The target is the head decoration protein from Enterobacteriaceae.

Target sequence: MPTPYTQLLSGTQELVSTLACFASAGEIKARTPLMQNGAGLMVEWDGTPGKAVYLTISDINTATKNRAQVYKCGVFNIDEINWPDTADTFEKKVSAFVGSGISVQPLGQ

Starting nanobody, numbered sequentially rather than by an antibody scheme: QVQLQESGGGLVQPGGSLRLSCSASGSIFRIENMGWYRQALGKQRELVANIFRSGSIDYIDSVKGRFTISRDNAKNMVYLQMNSLKPEDTAVYFCNAIASLRSRPGVGYEYWGQGTQVTVSS

Modelled complex:
Amino acid sequence: MPTPYTQLLSGTQELVSTLACFASAGEIKARTPLMQNGAGLMVEWDGTPGKAVYLTISDINTATKNRAQVYKCGVFNIDEINWPDTADTFEKKVSAFVGSGISVQPLGQ
Amino acid sequence: QVQLQESGGGLVQPGGSLRLSCSASGSIFRIENMGWYRQALGKQRELVANIFRSGSIDYIDSVKGRFTISRDNAKNMVYLQMNSLKPEDTAVYFCNAIASLRSRPGVGYEYWGQGTQVTVSS
Repeated sequence: MPTPYTQLLSGTQELVSTLACFASAGEIKARTPLMQNGAGLMVEWDGTPGKAVYLTISDINTATKNRAQVYKCGVFNIDEINWPDTADTFEKKVSAFVGSGISVQPLGQ
Repeated sequence: QVQLQESGGGLVQPGGSLRLSCSASGSIFRIENMGWYRQALGKQRELVANIFRSGSIDYIDSVKGRFTISRDNAKNMVYLQMNSLKPEDTAVYFCNAIASLRSRPGVGYEYWGQGTQVTVSS
């Protein structure tokens, strides 16, 4: 059988990863938008426009692990991102990362 | 496209060792990271270990000190050495890779292998 795959990156910006530090909380799933809390630590993005700065690469349990590699740069397939329920429109999703090294867009456009 | 091939699964007694291998073929791709996930019966798939093109490594806490991920960049191979195996390590282990096109590194894909069974029982 062929290897199953999905298209993760849909633009011209090369993928860049970096180490990030997380606030202690719980599990965060792969491809989840992240924002800074008041202490500058990563938490799940809450839906506030322009506040998402990174995207998780893999699942992480922040109750037991305080740092992991995250995506810093890239143009991601909007449909592959684990959006919170508060980001229920295209406009909210594309506005999430404005000002960061990440952009989101649909495939083939 | 990338093809992933896992090998090295099997049946082992508690305390034993196994070494999983995953090869990635597809010369037009650059591997950004490779890793292993596992799925036990009735559970969600979970990360085990990831190794990045930079050399950075992530492990879940339950395998730290027992499992070692490594890679051979020339062959696009990743290995998971599993020591001191426990019954709770029983699962199907999946190779995972994120790869970009060398000619257009902004275009990239996530790949999943077919999985290899690891069973730890007396």

Nothing here has been measured: every structure and every effect on binding is a computed prediction.

How does the S56I variant stack up against the starting nanobody? It is predicted to fall far behind. In the binder's CDR2, Ser56 hydrogen-bonds to the target's Gln69 and rests against it. Isoleucine has no hydroxyl to make that bond, and it puts a larger, branched hydrocarbon beside a polar amide. Either change could be why the variant cannot be placed on the target with confidence. The starting nanobody remains the working design, the one on which the next step builds.

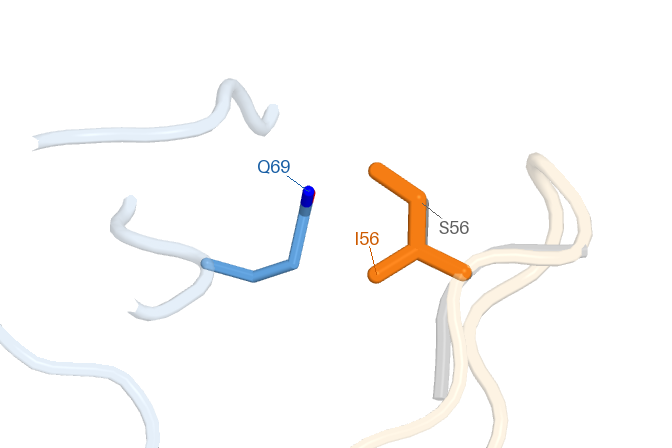
Overlay of S56I beside target Gln69, with the old side chain in gray, the new one in orange and the target in blue. The close-ups each come from a single predicted structure, whose polar contacts are dashed; the description keeps to bonds found in a majority of the models.

What is the verdict on S56I together with P105R: tighter, looser or the same? Much looser, by prediction. The binder again gives up the serine that bonds to target Gln69, and it also loses Pro105, a CDR3 residue lying against target Glu14. Arginine near glutamate sounds attractive, but no reliable complex emerges to show a salt bridge. Since S56I does badly alone, this step says little about P105R. Neither replacement is kept here.

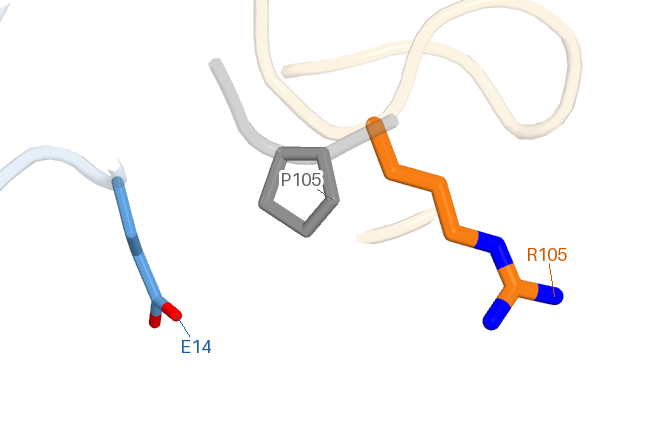
Overlay of P105R beside target Glu14.

Is Y111F something you would regret ordering? Probably, as predicted binding gets worse. The binder's Tyr111, in CDR3, lies against Thr3 and Tyr5 near the target's N-terminus, and phenylalanine keeps those contacts. The visible loss is elsewhere: binder Gln3 no longer hydrogen-bonds to the backbone of target Thr3. The tyrosine hydroxyl may therefore help organize this corner of the interface indirectly, and the working design retains it.

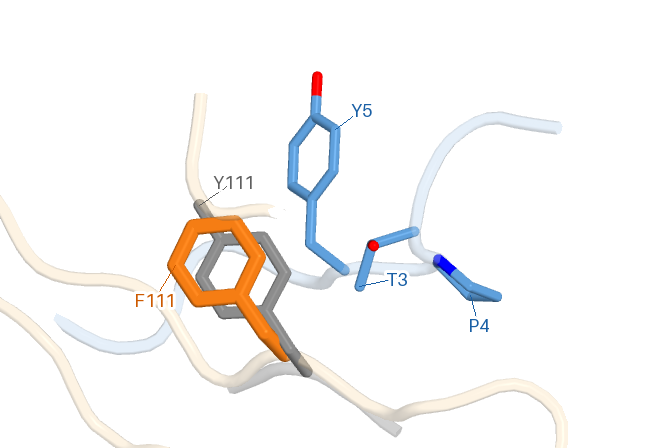
Close-up of Y111F with target Thr3, Pro4 and Tyr5.

Does Y111N affect how the nanobody binds? It seems to: modelled binding weakens sharply, and the variant has no dependable position on the target. Asparagine is polar and much shorter than tyrosine, so it probably cannot cover target Thr3 and Tyr5 as a ring does. Together with the previous step, this suggests that the ring does much of the work and the hydroxyl adds to it. Binder Tyr111 stays.

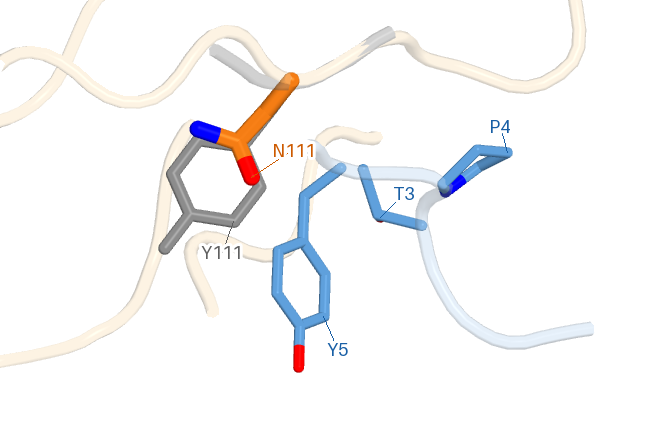
Overlay of Y111N with target Thr3, Pro4 and Tyr5.

How does a variant with F52L and G108L compare with the working design? It trails far behind in the prediction, with no convincing complex. Binder Phe52, in CDR2, lies against target Ile57 and Gln69, and leucine offers less surface there. Binder Gly108, in CDR3, hydrogen-bonds backbone to backbone with target Leu8 and Leu9, a close approach that may leave no room for a side chain. Either replacement could be responsible, and both are dropped.

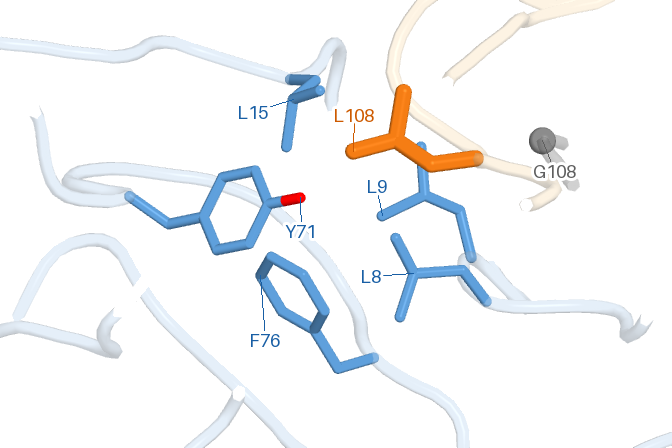
Overlay of G108L among target Leu8, Leu9, Leu15, Tyr71 and Phe76.

Do Y59R and G108F make binding tighter, make it looser or leave it alone? They are computed to make it much looser. Binder Tyr59, in CDR2, only grazes target Lys65, but arginine would bring a positive charge near another one. Phenylalanine at binder position 108 adds a bulky ring where the backbone pairs with target Leu8 and Leu9. Repulsion and crowding are both plausible, though the complex is too uncertain to separate them. The working design is unchanged.

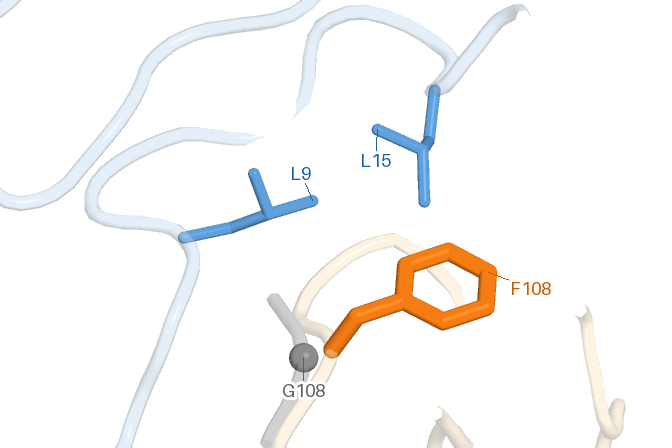
Close-up of G108F with target Leu9 and Leu15.

Would you regret ordering G108V with Y109W? Probably, because predicted binding drops steeply and no clear binding mode remains. Binder Tyr109 lies along target Tyr5, Thr6 and Gln7, and tryptophan changes the size and shape of its ring. Next door, valine branches close to the backbone and disfavors some conformations open to glycine, which could disturb the pairing with target Leu8 and Leu9. The effects cannot be told apart, and the pair is discarded.

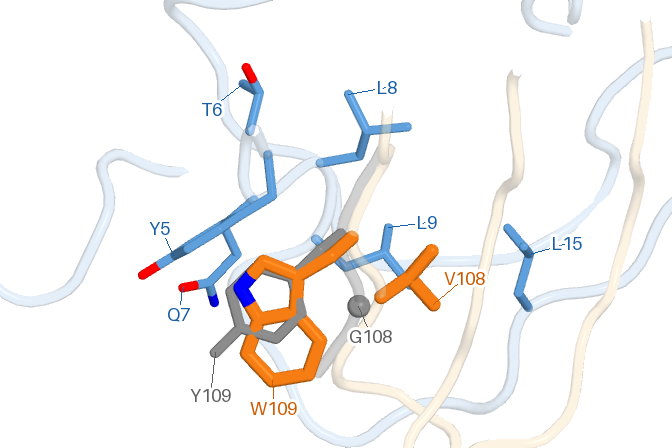
Close-up of G108V and Y109W along target Tyr5 through Leu9, with Leu15.

Does combining G108Y and E110H change binding? Apparently so: it is predicted to weaken greatly. Binder Glu110 pairs its backbone with target Thr6 and forms a salt bridge with target Arg31. Histidine, usually neutral, would be a poor substitute in that bridge, while tyrosine puts bulk where binder Gly108 meets the target's backbone. No trustworthy structure shows which matters more, and neither is carried forward.

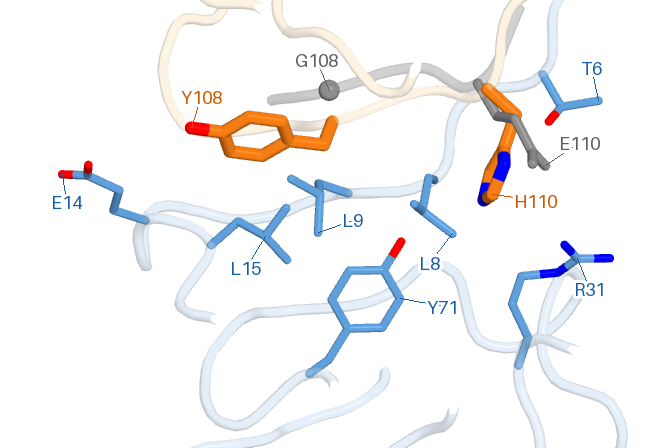
Overlay of G108Y and E110H with target Thr6, Leu8, Leu9 and Arg31.

Where does D58V stand against the working design? Far behind it, according to the model. In CDR2, binder Asp58 makes a salt bridge with target Lys65. Valine is of similar size but has no charge and no side-chain hydrogen bonding. Losing that polar partnership is a likely reason why the nanobody finds no settled position, so the aspartate stays.

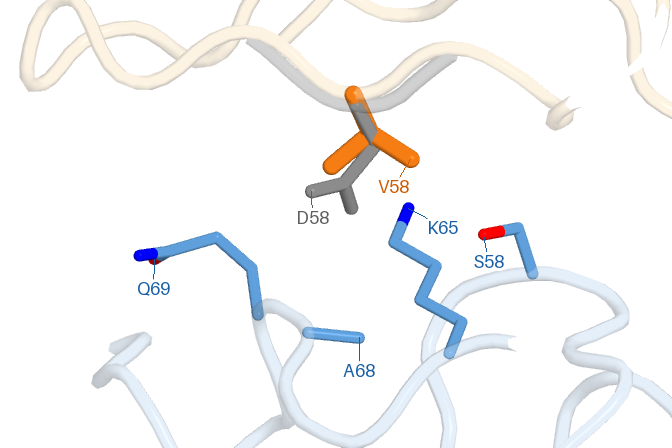
Overlay of D58V with target Ser58, Lys65, Ala68 and Gln69.

What is your call on N50G plus S56G: tighter, looser or the same? The prediction is far looser, with no credible complex. Binder Asn50 only brushes target Ser58, whereas binder Ser56 supplies the hydrogen bond to target Gln69. The glycines remove both side chains and may make CDR2 more flexible. A need for the serine hydroxyl would fit both this result and S56I, although N50G may contribute here. Both replacements are set aside.

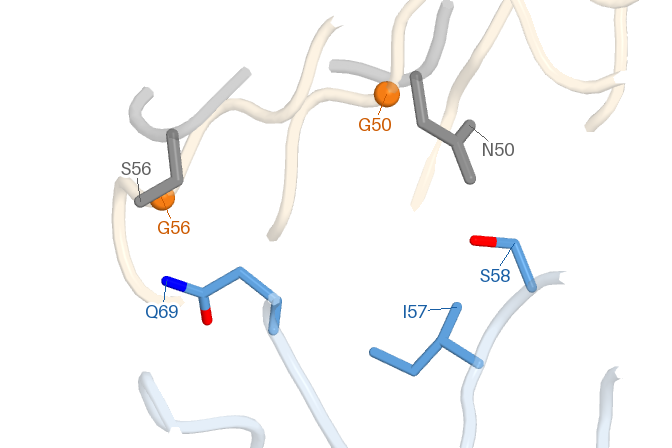
Close-up of N50G and S56G with target Ile57, Ser58 and Gln69.

Is D58L an order you would come to regret? Probably, since binding is expected to be much worse and the docking becomes uncertain. Leucine reaches farther than valine but is equally unable to pair with the charge of target Lys65. With two differently shaped hydrocarbons faring alike, the likelier problem is the loss of polar character. The working design keeps Asp58.

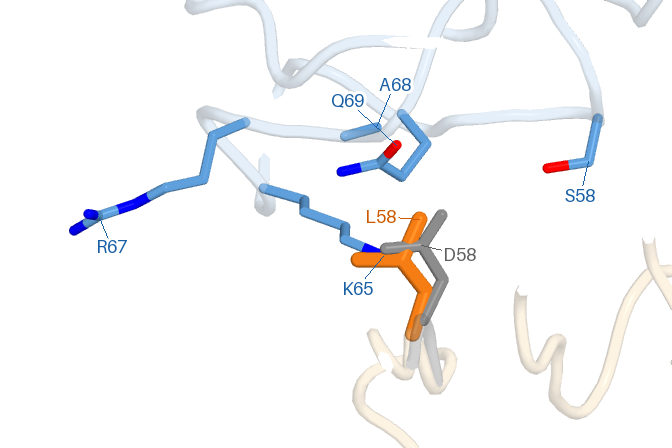
Overlay of D58L with target Ser58, Lys65, Arg67 and Gln69.

Do F52W and P105R together affect binding? They seem to: predicted binding improves greatly. Where binder Phe52 touched target Ile57 and Gln69, Trp52 spreads across Leu15, Ser17, Ile57 and Tyr71 and hydrogen-bonds to Ser17. A broad indole with an NH group plausibly suits this mostly hydrophobic patch with a hydroxyl in it. Binder Arg105 gives up proline's contact with target Glu14 and merely skims Thr12.

The surrounding interface also shifts. Binder Arg30 trades its salt bridge with target Glu14 for a hydrogen bond to the backbone of Thr12, and binder Gln44 gains a hydrogen bond to target Glu27 and contact with Asp59. Binder Glu32 eases away from target Leu15, as does binder Leu47 from target Ser58. The contacts make tryptophan the tempting explanation, but neither replacement is tested alone, so the credit belongs to the pair. Both enter the working design.

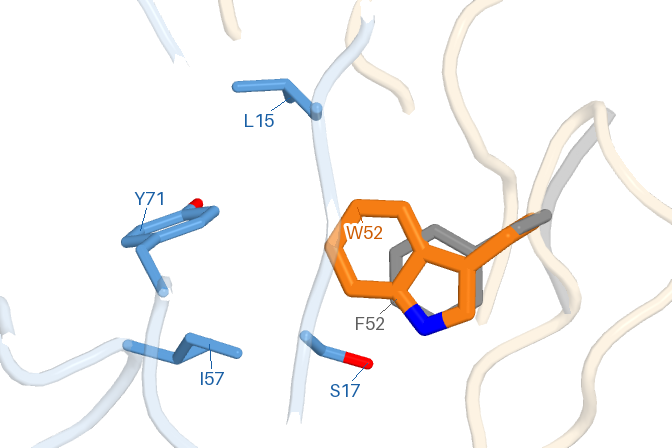
Overlay of F52W with target Leu15, Ser17, Ile57 and Tyr71.

How does E32D measure up to this updated working design? It comes out ahead in the prediction. Binder Glu32, in CDR1, makes only glancing contact with target Leu9, Glu14 and Leu15, and the shorter aspartate still grazes the leucines but no longer reaches Glu14. Drawing one negative charge back from another may help. Yet binder Arg104 also loses a hydrogen bond to the backbone of the target's Gly108, so the contacts do not clearly explain the gain. E32D joins the working design.

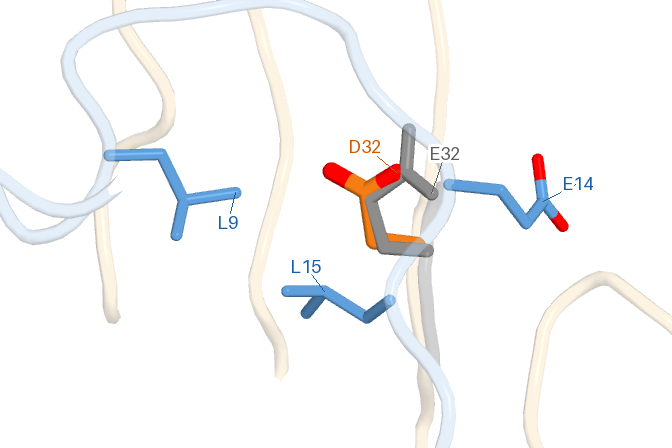
Close-up of E32D with target Leu9, Glu14 and Leu15.

Is binding tighter, looser or the same with E110W? Much looser, as modelled. In the current working design, binder Glu110 still pairs with the backbone of target Thr6 and now rests against Leu8. A neighboring leucine might seem to invite a large hydrophobic ring, but the variant cannot be placed reliably. Tryptophan may crowd the paired backbones, and it removes a negative charge from the vicinity of target Arg31. The replacement is dropped.

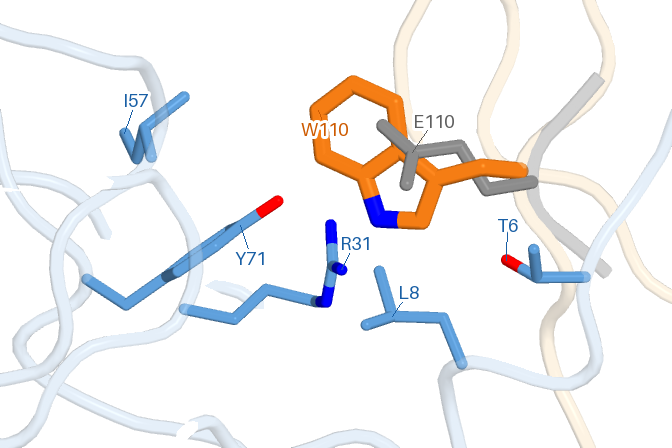
Overlay of E110W with target Thr6, Leu8, Arg31, Ile57 and Tyr71.

Does G108F on its own make a difference? It appears to: computed binding weakens drastically, leaving no well-defined complex. Earlier replacements of binder Gly108 all came with a second change, so this one isolates the position. Although target Leu9 and Leu15 offer hydrophobic surface nearby, the backbone bonds to Leu8 and Leu9 probably depend on glycine's small size or conformational freedom. That reading also fits the leucine, valine and tyrosine variants. Glycine stays.

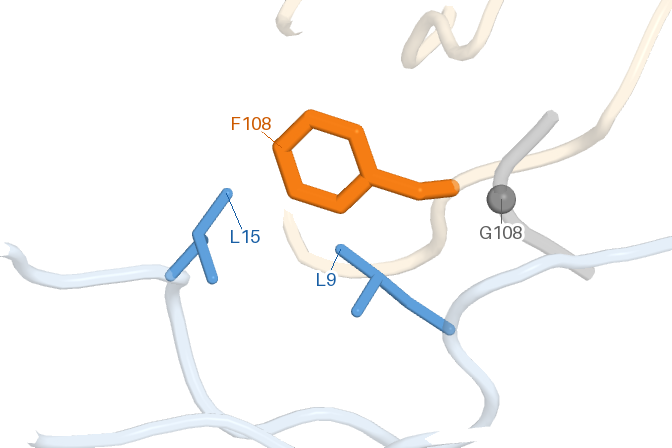
Close-up of G108F beside target Leu9 and Leu15.

How does E110Y fare against the working design? It is predicted to lag far behind, with its place on the target unresolved. Tyrosine offers a hydroxyl, but it is still a large, uncharged ring where binder Glu110 meets target Thr6 and Leu8. Every ring tried here changes both shape and charge, so either could account for the losses. The glutamate is retained.

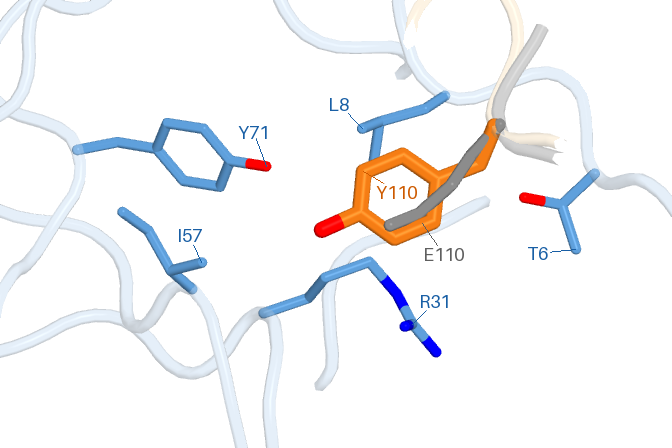
Overlay of E110Y with target Thr6, Leu8, Arg31, Ile57 and Tyr71.

Would ordering I98T with Y111D be cause for regret? Probably: the model expects far weaker binding and gives no firm arrangement. Binder Ile98, in CDR3, nestles against target Leu8, Leu9 and Leu15, and threonine offers this oily cluster a smaller, more polar partner. Aspartate at binder position 111 removes the ring covering target Thr3 and Tyr5. Given Y111N, that loss might be enough alone, leaving the cost of I98T unknown. Neither is adopted.

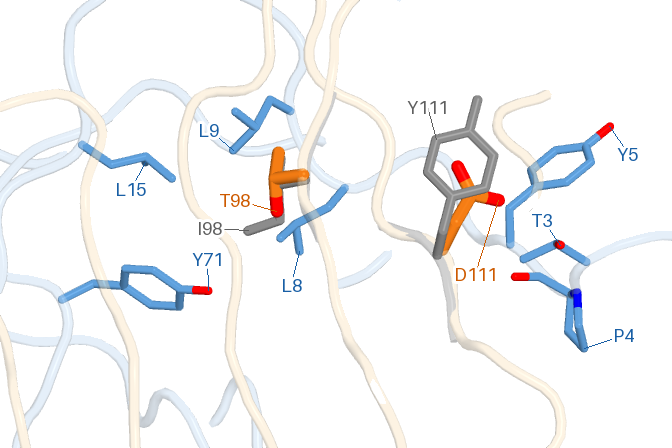
Overlay of I98T and Y111D with target Thr3, Tyr5, Leu8, Leu9 and Leu15.

Does Y109D alter how the nanobody holds the target? It seems to: predicted binding is much weaker, and the complex becomes uncertain. Binder Tyr109 lies against target Tyr5 and Gln7, between binder residues that pair with the target's backbone. A short, charged aspartate probably cannot replace that flat surface, and it is costly to shield from water. The working design keeps its tyrosine.

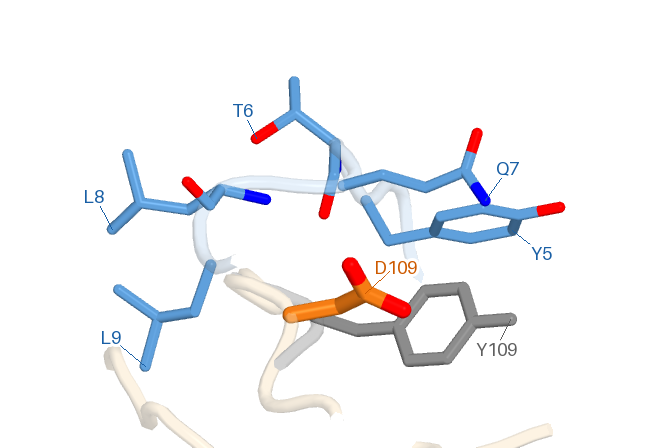
Overlay of Y109D along target Tyr5 through Leu9.

The best design overall carries F52W, P105R and E32D. It is predicted to bind far better than the starting nanobody, and its interface is modelled with confidence.

Its sequence: QVQLQESGGGLVQPGGSLRLSCSASGSIFRIDNMGWYRQALGKQRELVANIWRSGSIDYIDSVKGRFTISRDNAKNMVYLQMNSLKPEDTAVYFCNAIASLRSRRGVGYEYWGQGTQVTVSS

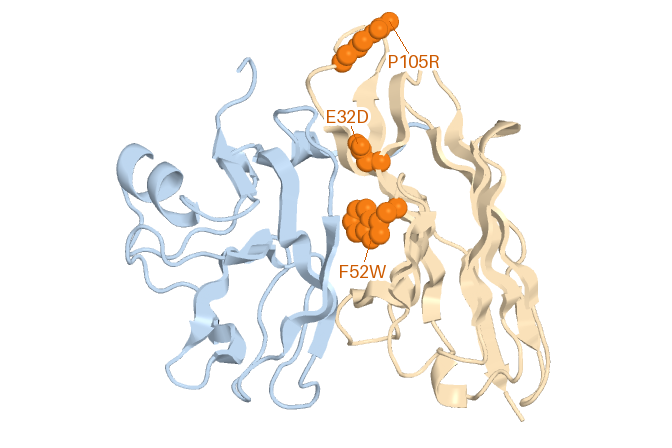
The whole final complex, with the target in pale blue, the binder in pale orange and the side chains changed by E32D, F52W and P105R as orange spheres.

The predictions favor a binder that lays its backbone along the target's N-terminal stretch, with binder Gly108, Glu110 and Trp112 hydrogen-bonding to the main chain between target Pro4 and Leu9. In this part of the binder they favor glycine at 108, glutamate over a ring at 110, and tyrosines at 109 and 111 to cover target Tyr5 and its neighbors. Binder Ile98 supplies a hydrophobic partner for the target's leucine cluster, though it is never varied alone.

In CDR2, the favored design sets Trp52 against target Leu15, Ser17, Ile57 and Tyr71, a choice supported only in company with binder Arg105. It keeps small polar residues nearby: Ser56, and Asp58, which ends up hydrogen-bonded to target Ser17. In CDR1, aspartate is preferred to glutamate at 32. What the predictions argue against is adding bulk where the backbones meet, exchanging the CDR3 tyrosines for short polar residues, and replacing the polar contacts of CDR2 with hydrocarbon.